Interviewer: The target is a bacterial four helix bundle protein.

Its sequence is: MIYQPKNPIGYRKLLTWRQDGEIYHRTKDFTNVYLDKIKDSRLLNHMNDSGRSVQRNIEEGFKRATTKEYIEFLGFSRGSLEELKGDFEELKREYKEGIRRVNKGREGIEKEIEELLGLIYGEDCMMGRQIISLERKMVNEKTLPQKEIIKREMDTSKKANELFWKNVKDGFGLERNEKGIFIKKK

The starting binder is: MSIREFLDWFLFRLYDMISILDRFSYDDDDDPDGPDDPDFRSFLIELRDDIDDFIQVIPILLD

In silico complex, binder last:
């Protein structure tokens, strides 16, 4: 059998990797535009390093051979994301309390902080859900034959899928017509 | 349900399906039946149907 190597950059297709990349790039833009390179150098470096680490830990976890290792790197990524969140929350407080003043030409800083915090909160939620799913997978790997693990995961996935579509239909007022196509209820 | 909650659930669903696909790729000493495995085939059908439903619903939500 001819060996076919996996795509070494396959993690770039992950939505988490792309979202963490956006958070990192917008953090770099934020620190370059809004922070003083001299007075804020420690904070600037900490924020940029934290943002980089969020995405780097996804890349590293993706390359690992085991679910346990992947979970560990997702935990490191989430830890870096929490540090970045803390830095933005402190900045938000400092502007709200008047400790920092908005300079002319930089009136968008508070809105940008809120947008970045929104992205960070959403990503933290997604990573948390992913870690919980992987932890269930790891427990099954230790206690059950592989075929039974697959069956349990498929059954759990089916139940989650049914709940998801029920919530979509109820939440958006949808139903299926005679052809099985989603339409809005009248 | 909000559009944000829909996206969060959809993304979680995608990761869950990817995790299951990876299990069909990881064998110890035994080869699963591969494409002929009834559980694998059933999962692929379910995946196709979910993707079709997501594609169908997106325009409705954007309207």

Designer: All structures and binding effects here are predictions from modelled interfaces, not measurements.

Interviewer: In the binder's second helix, Asp50 hydrogen-bonds to target Asn161 and Trp165, and Val57 rests on target Trp165, Leu174 and Phe182. Is D50N/V57Y predicted to bind more strongly?

Designer: No, it appears comparable, so the starting design remains the parent. Asn50 keeps the hydrogen bonds, suggesting they need no charge. In a shifted pose, Tyr57 meets target Val168, Phe172 and Leu174, apparently trading one hydrophobic patch for another.

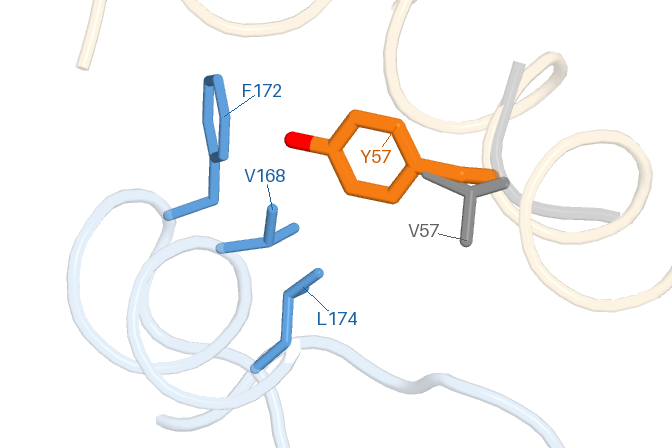
V57Y by target Val168, Phe172 and Leu174, with the old side chain gray, the new one orange and the target's residues blue. Here and below, any dashes link polar atoms that lie close in one sampled model; the text follows the consensus of the predictions, so the two can differ.

Interviewer: In the binder's first helix, Phe12 lies against target Arg129, and Phe24 against target Ile150 and Met154. If the parent acquires F12I/F24L, which way would binding move?

Designer: Sharply upward, the prediction says, and this becomes the parent. Ile12 only grazes target Cys125, while Leu24 keeps the old partners. The pose shifts, bringing binder Phe10 against target Trp165, and binder Arg13 against target Ala160 and Phe164. Smaller side chains may let the helix settle better, though neither replacement can be credited alone.

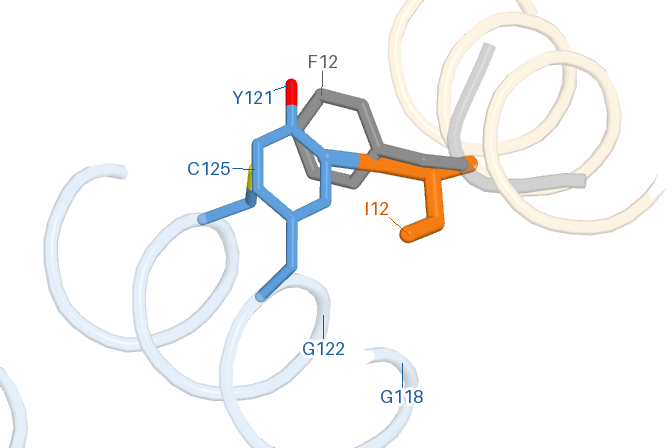
F12I near target Tyr121, Gly122 and Cys125.

Interviewer: Binder Glu5 has no lasting contact. Binder Asp53 lies against target Trp165 and Phe182 and forms a salt bridge with target Arg176. Does E5Q/D53E strengthen the modelled hold?

Designer: No, predicted binding gets weaker, and the parent stays. Gln5 is also free and Glu53 keeps the same partners, but binder Val57 loses target Leu174. The longer acid may fit less neatly, though the contacts explain little.

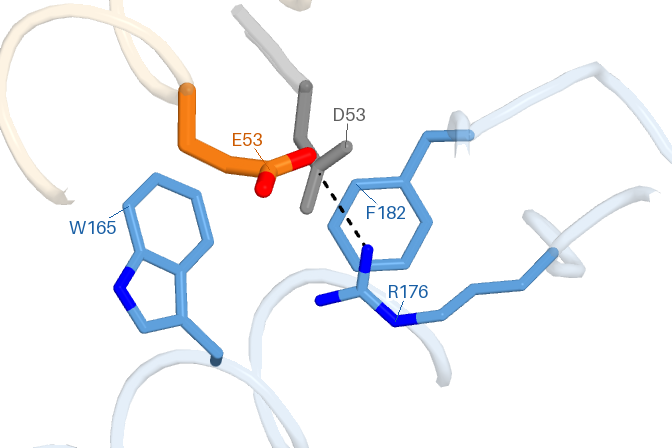
D53E with target Trp165, Arg176 and Phe182.

Interviewer: Binder Phe6 sits against target Phe164, Val168 and Phe172, and binder Val57 against target Leu174 and Phe182. Should F6L/V57F bind more tightly or more loosely?

Designer: Far more loosely, by prediction, so it is dropped. No reliable binding arrangement emerges, leaving no contacts to read. Tyrosine was tolerated at 57 earlier, so bulk there is an incomplete explanation.

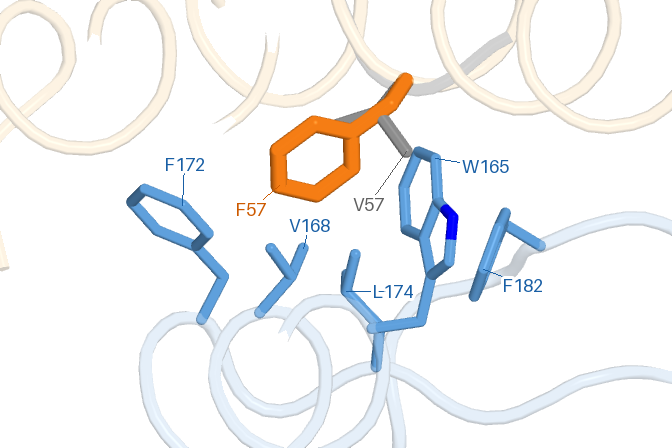
V57F on the parent's pose, near target Trp165, Leu174 and Phe182.

Interviewer: Binder Asp50 hydrogen-bonds to target Asn161 and Trp165, and binder Phe54 brushes that tryptophan. Is D50E/F54R predicted to bind more strongly?

Designer: No, it appears much weaker and is discarded. Its placement on the target is uncertain. A charged arginine replacing a hydrophobic ring might disturb the binder's own packing, but the longer Glu50 could also contribute.

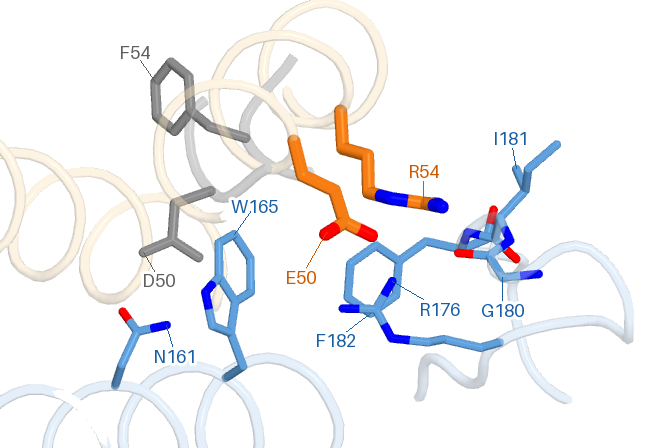
D50E/F54R on the parent's pose, near target Asn161, Trp165 and Arg176.

Interviewer: Near the binder's N-terminus, Ser2 skims target Phe172, and Trp9 leans on target Phe164. Where would S2T/W9Q move binding?

Designer: Upward, most likely, and this is the new parent. The pose shifts, with Thr2 still skimming target Phe172 and Gln9 still against target Phe164. That contact seems not to need a large ring, and slimmer glutamine may ease the fit, though the two effects are inseparable.

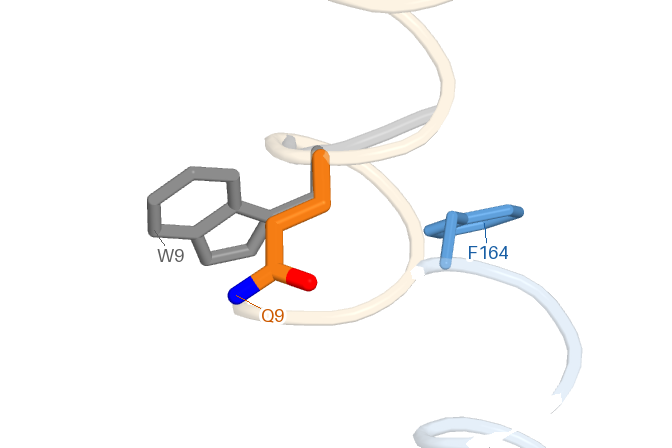
W9Q beside target Phe164.

Interviewer: Binder Met1 touches target Asn167, Val168 and Phe172, and Tyr15, in the binder's first helix, covers target Met126. Does M1H/Y15D strengthen predicted binding?

Designer: No, it is computed to be far weaker, so the parent stands. The binder adopts a different pose. His1 finds no stable partner, and Asp15 moves to target Leu14 and Leu15, hydrogen-bonding to the latter's backbone. Both replacements put polar groups where hydrophobic contacts were, which may unseat the binder.

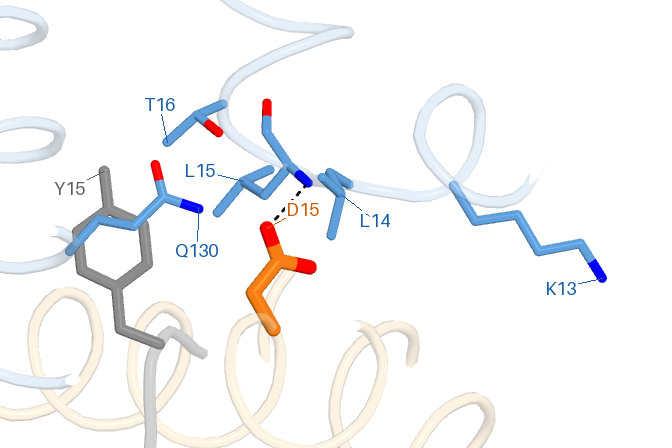
Y15D near target Lys13, Leu14 and Leu15.

Interviewer: In the loop between the binder's helices, Tyr26 grazes target Phe62 and Asp28 touches target Lys6. Is Y26E/D28A expected to bind more tightly or more loosely?

Designer: Much more loosely in the prediction, and it is set aside. No dependable pose is found. Moving a negative charge within this acidic loop might alter its shape, but such modest contacts do not explain the drop.

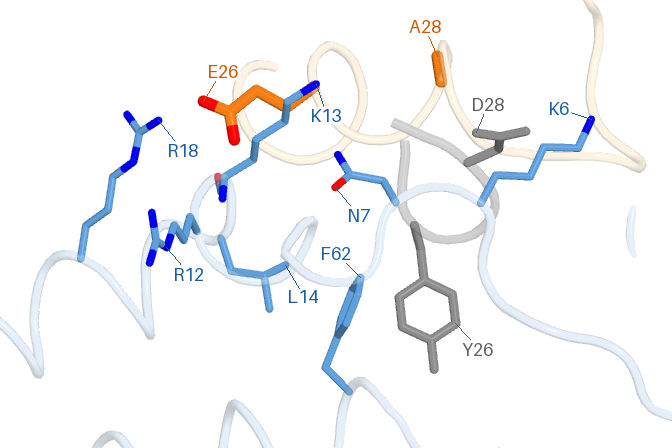
Y26E/D28A on the parent's pose, near target Lys6, Lys13 and Phe62.

Interviewer: Binder Thr2 just reaches target Phe172. Ile60, near the binder's C-terminus, rests on the target's strand residues Phe182 and Lys184. Is T2F/I60W predicted to bind more strongly?

Designer: No, it appears far weaker, and the parent is kept. Phe2 gains nothing, and Trp60 keeps only target Lys184. As the pose shifts, binder Phe10 loses target Trp165, and binder Arg23 nears the like-charged target Lys137. Tryptophan may be too bulky to lie against this strand.

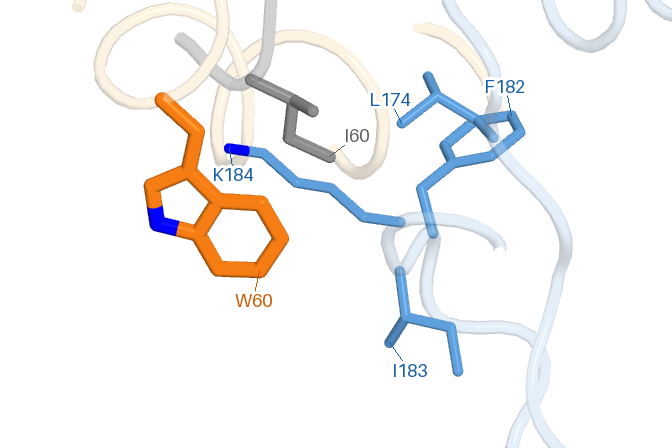
I60W by target Phe182 and Lys184.

Interviewer: Binder Ile18 touches target Leu15, the binder's loop residue Asp31 has no regular partner, and binder Leu61 meets target Phe172. Where would I18Y/D31P/L61Y take binding?

Designer: Steeply downward, most likely, so none is kept. Both tyrosines retain the old partners and Pro31 reaches target Lys13, while binder Leu24 loses target Met154. Larger rings or a stiffer loop could strain the fit, but the contacts do not settle it.

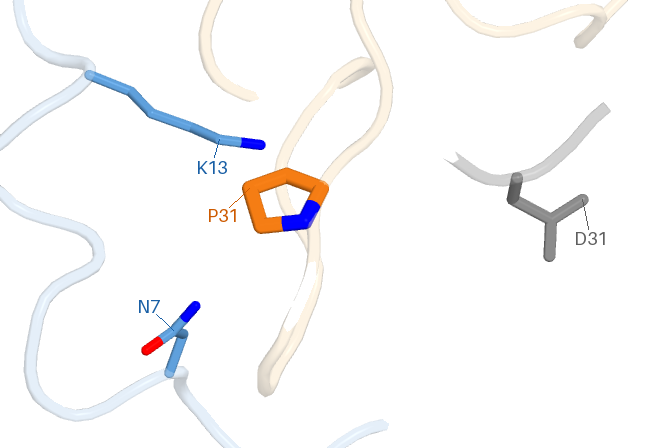
D31P near target Asn7 and Lys13.

Interviewer: In the binder's second helix, Phe40 makes no consistent target contact. Gln56 lies along target Ile181 and Phe182, hydrogen-bonding to the latter's backbone. Does F40Y/Q56N strengthen the hold?

Designer: No, predicted binding stays roughly level, and the parent is unchanged. Tyr40 remains uninvolved. Asn56 gives up target Ile181 but keeps Phe182 and the backbone bond, so either amide seems to serve.

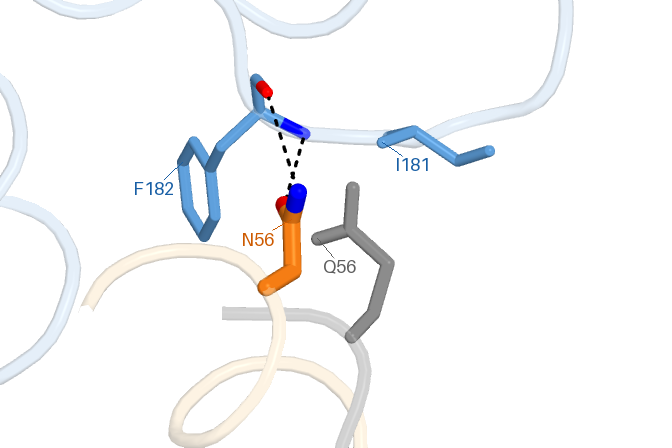
Q56N with target Ile181 and Phe182.

Interviewer: Binder Phe6 contacts target Phe164, Val168 and Phe172, and binder Tyr26 grazes target Phe62. Binder Asp50 hydrogen-bonds to target Asn161 and Trp165. Should F6V/Y26R/D50V bind more tightly or more loosely?

Designer: More tightly, according to the prediction, and it becomes the parent. Val6 keeps the same partners, Arg26 skims target Lys13 and Leu14, and Val50 only brushes its former partners. Binder Ile3, Ile12 and Phe54 gain target Phe172, Tyr121 and Trp165 respectively, although binder Phe10 and Val57 lose target Trp165 and Leu174. Redistributed hydrophobic packing may outweigh the lost hydrogen bonds.

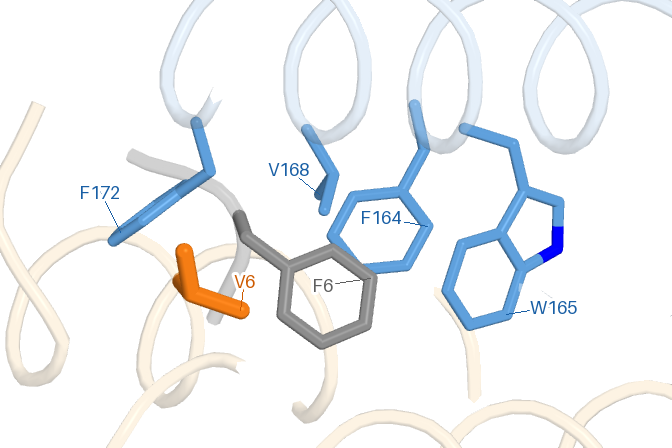
F6V among target Phe164, Val168 and Phe172.

Interviewer: Binder Ile12 now sits against target Tyr121 and Cys125, and binder Phe43 spans target Met154, Ser157 and Lys158. Is I12S/F43Q predicted to bind more strongly?

Designer: No, it appears comparable and is not adopted. Ser12 loses contact, Gln43 keeps only target Met154, and binder Asp16 loses its salt bridge to target Arg129. A new hydrogen bond from binder Glu46 to target Asn161 may partly compensate.

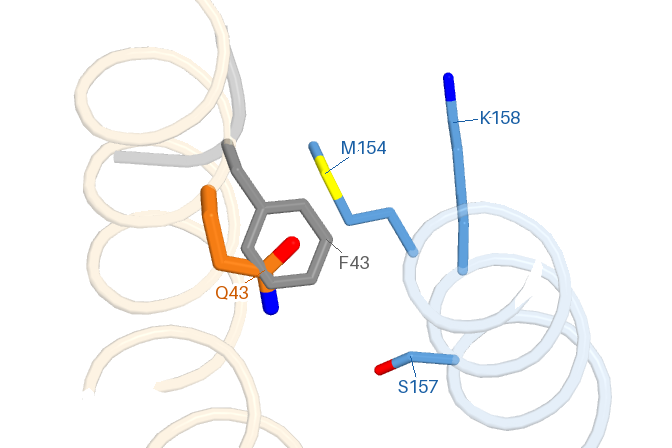
F43Q by target Met154, Ser157 and Lys158.

Interviewer: In the binder's first helix, Phe10 touches target Phe164, and Leu24 touches target Ile150. Which way would F10I/L24F move binding?

Designer: Most likely far downward, so the parent stays. Ile10 keeps its partner and Phe24 adds target Met154. However, binder Arg13 loses its hydrogen bonds to target Ser157, and binder Asp39 its salt bridge to target Lys151. A ring at 24 may prop the helix out of position, which fits the earlier gain with leucine, though Ile10 could share the blame.

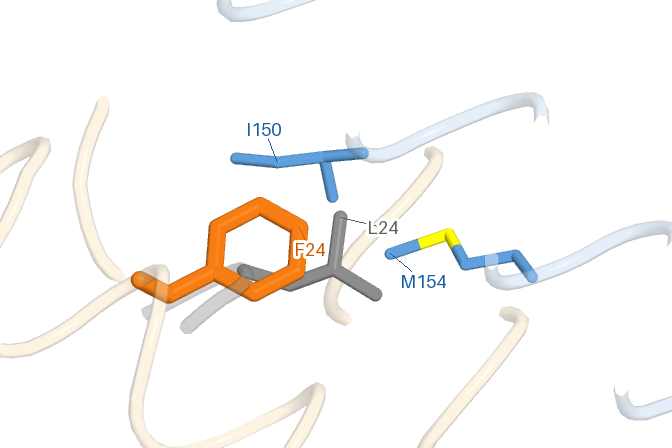
L24F against target Ile150 and Met154.

Interviewer: Binder Ile12 contacts target Tyr121 and Cys125, and binder Asp22 contacts target Leu15. Does I12F/D22Y strengthen modelled binding?

Designer: No, it is predicted to stay about the same, and the parent carries on. Phe12 merely grazes target Arg129, and Tyr22 has no fixed partner. Binder Tyr15 and Asp16 lose contacts, while binder Glu46 again bonds to target Asn161. Position 12 looks permissive, hinting that Leu24 mattered more in the earlier gain.

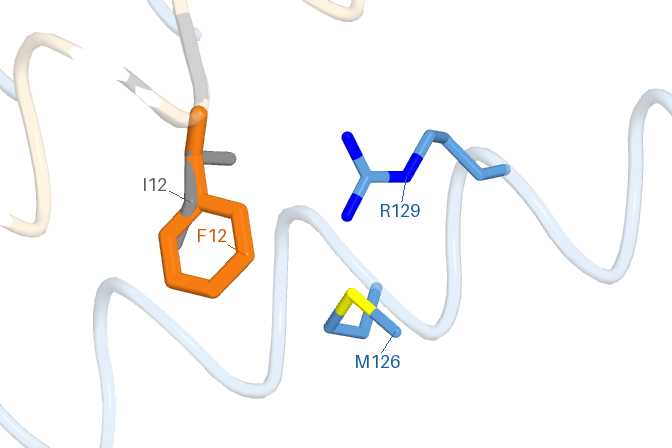
I12F near target Met126 and Arg129.

Interviewer: Binder Val6 meets target Phe164, Val168 and Phe172. Binder Arg23 hydrogen-bonds to target Ser133 and pairs with target Glu153, and binder Gln56 lies along target Ile181 and Phe182. Should V6F/R23Q/Q56N bind more tightly or more loosely?

Designer: Neither; it is predicted to bind about as well and is not kept. Phe6 holds the same patch, and Asn56 keeps the backbone bond to target Phe182. Gln23 makes only faint contacts, so the salt bridge seems dispensable here, perhaps offset by binder Val57 and Ile60 gaining target Leu174 and Ile183.

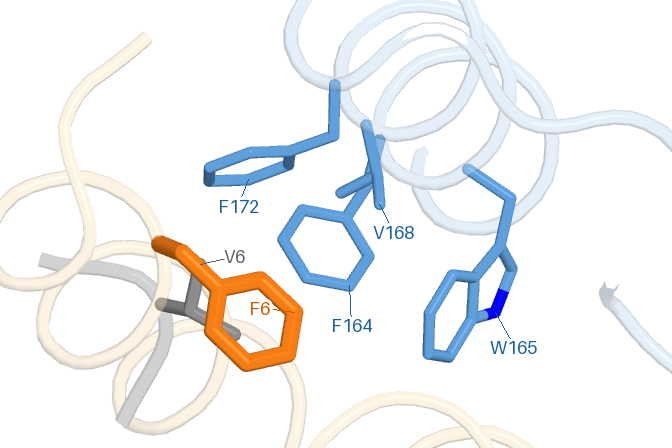
V6F among target Phe164, Val168 and Phe172.

Interviewer: Binder Tyr15 covers target Gly122 and Met126, and binder Glu46 lies against target Lys158. Is Y15F/E46H predicted to bind more strongly?

Designer: No, it appears comparable, leaving the parent in place. Phe15 has no persistent contact, and binder Ile12 loses target Tyr121. His46 keeps target Lys158 and hydrogen-bonds to target Asn161, which may balance the losses.

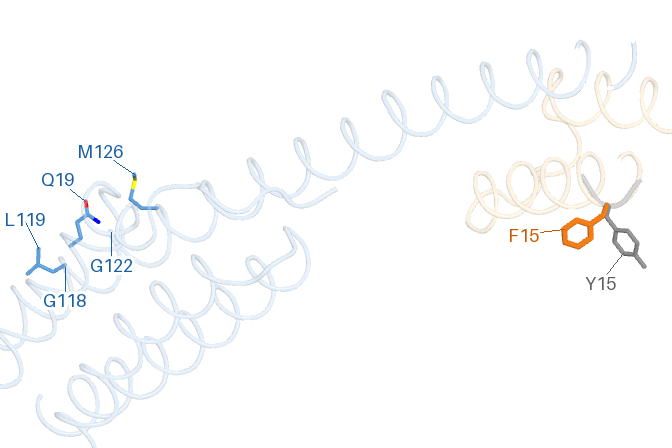
Y15F near target Gly122 and Met126.

Interviewer: Binder Tyr15 again starts on target Gly122 and Met126, and binder Arg23 on target Ser133 and Glu153. Binder Ser42 has no settled contact. Where would Y15D/R23S/S42D move binding?

Designer: Downward, most likely, so it is dropped. Asp15 scarcely reaches target Met126, Ser23 just brushes target Ile150, and Asp42 stays free. Binder Arg13 also approaches the like-charged target Arg129. Both variants with Asp15 fare worse, suggesting that an acid suits this nonpolar spot poorly, though it never appears alone.

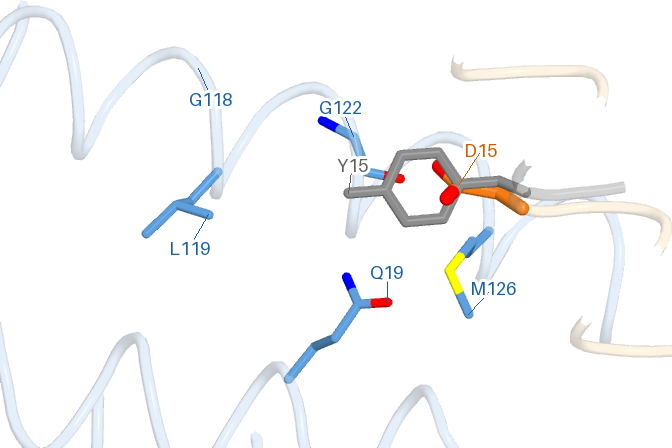
Y15D near target Leu119, Gly122 and Met126.

Interviewer: Which design comes out best?

Designer: The one combining F12I/F24L, S2T/W9Q and F6V/Y26R/D50V. It is predicted to bind far better than the start, with a confidently modelled interface.

Its sequence is: MTIREVLDQFLIRLYDMISILDRLSRDDDDDPDGPDDPDFRSFLIELRDVIDDFIQVIPILLD

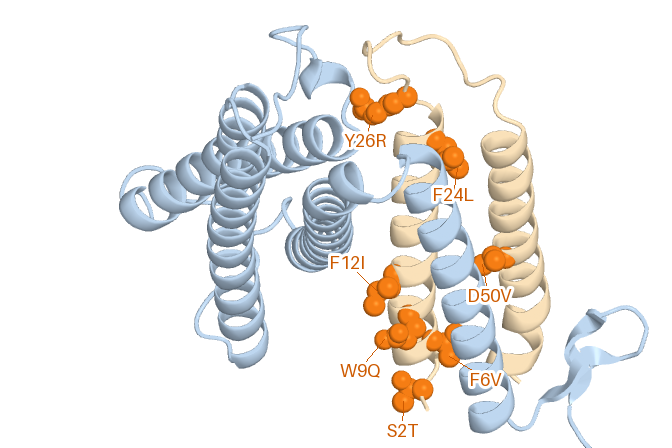
The final complex, with the target pale blue, the binder pale orange and the side chains that differ from the start as orange spheres.

Interviewer: What does this target want from a binder?

Designer: The predictions favor hydrophobic cover for target Phe164, Trp165, Val168, Phe172 and Phe182, supplied by binder Met1, Ile3, Val6, Phe10, Phe54, Val57, Ile60 and Leu61. They also favor leucine at binder position 24, against target Ile150, and an aromatic ring at 15.

Among polar contacts, the favored design has binder Arg13 bonding to target Ser157 and Asn161, binder Asp39 and Asp53 pairing with target Lys151 and Arg176, and an amide at 56 reaching the backbone of target Phe182. Binder position 12 is forgiving, 6 accepts valine or phenylalanine, 9 needs no ring, and 50 needs no acid.

The predictions disfavor variants with larger rings at binder positions 18, 24, 60 or 61, acids at 15 or 26, glutamate at 53, or arginine at 54. Since every replacement comes with others, these are tendencies, but added bulk generally does less here than compact side chains that seem to let both helices settle.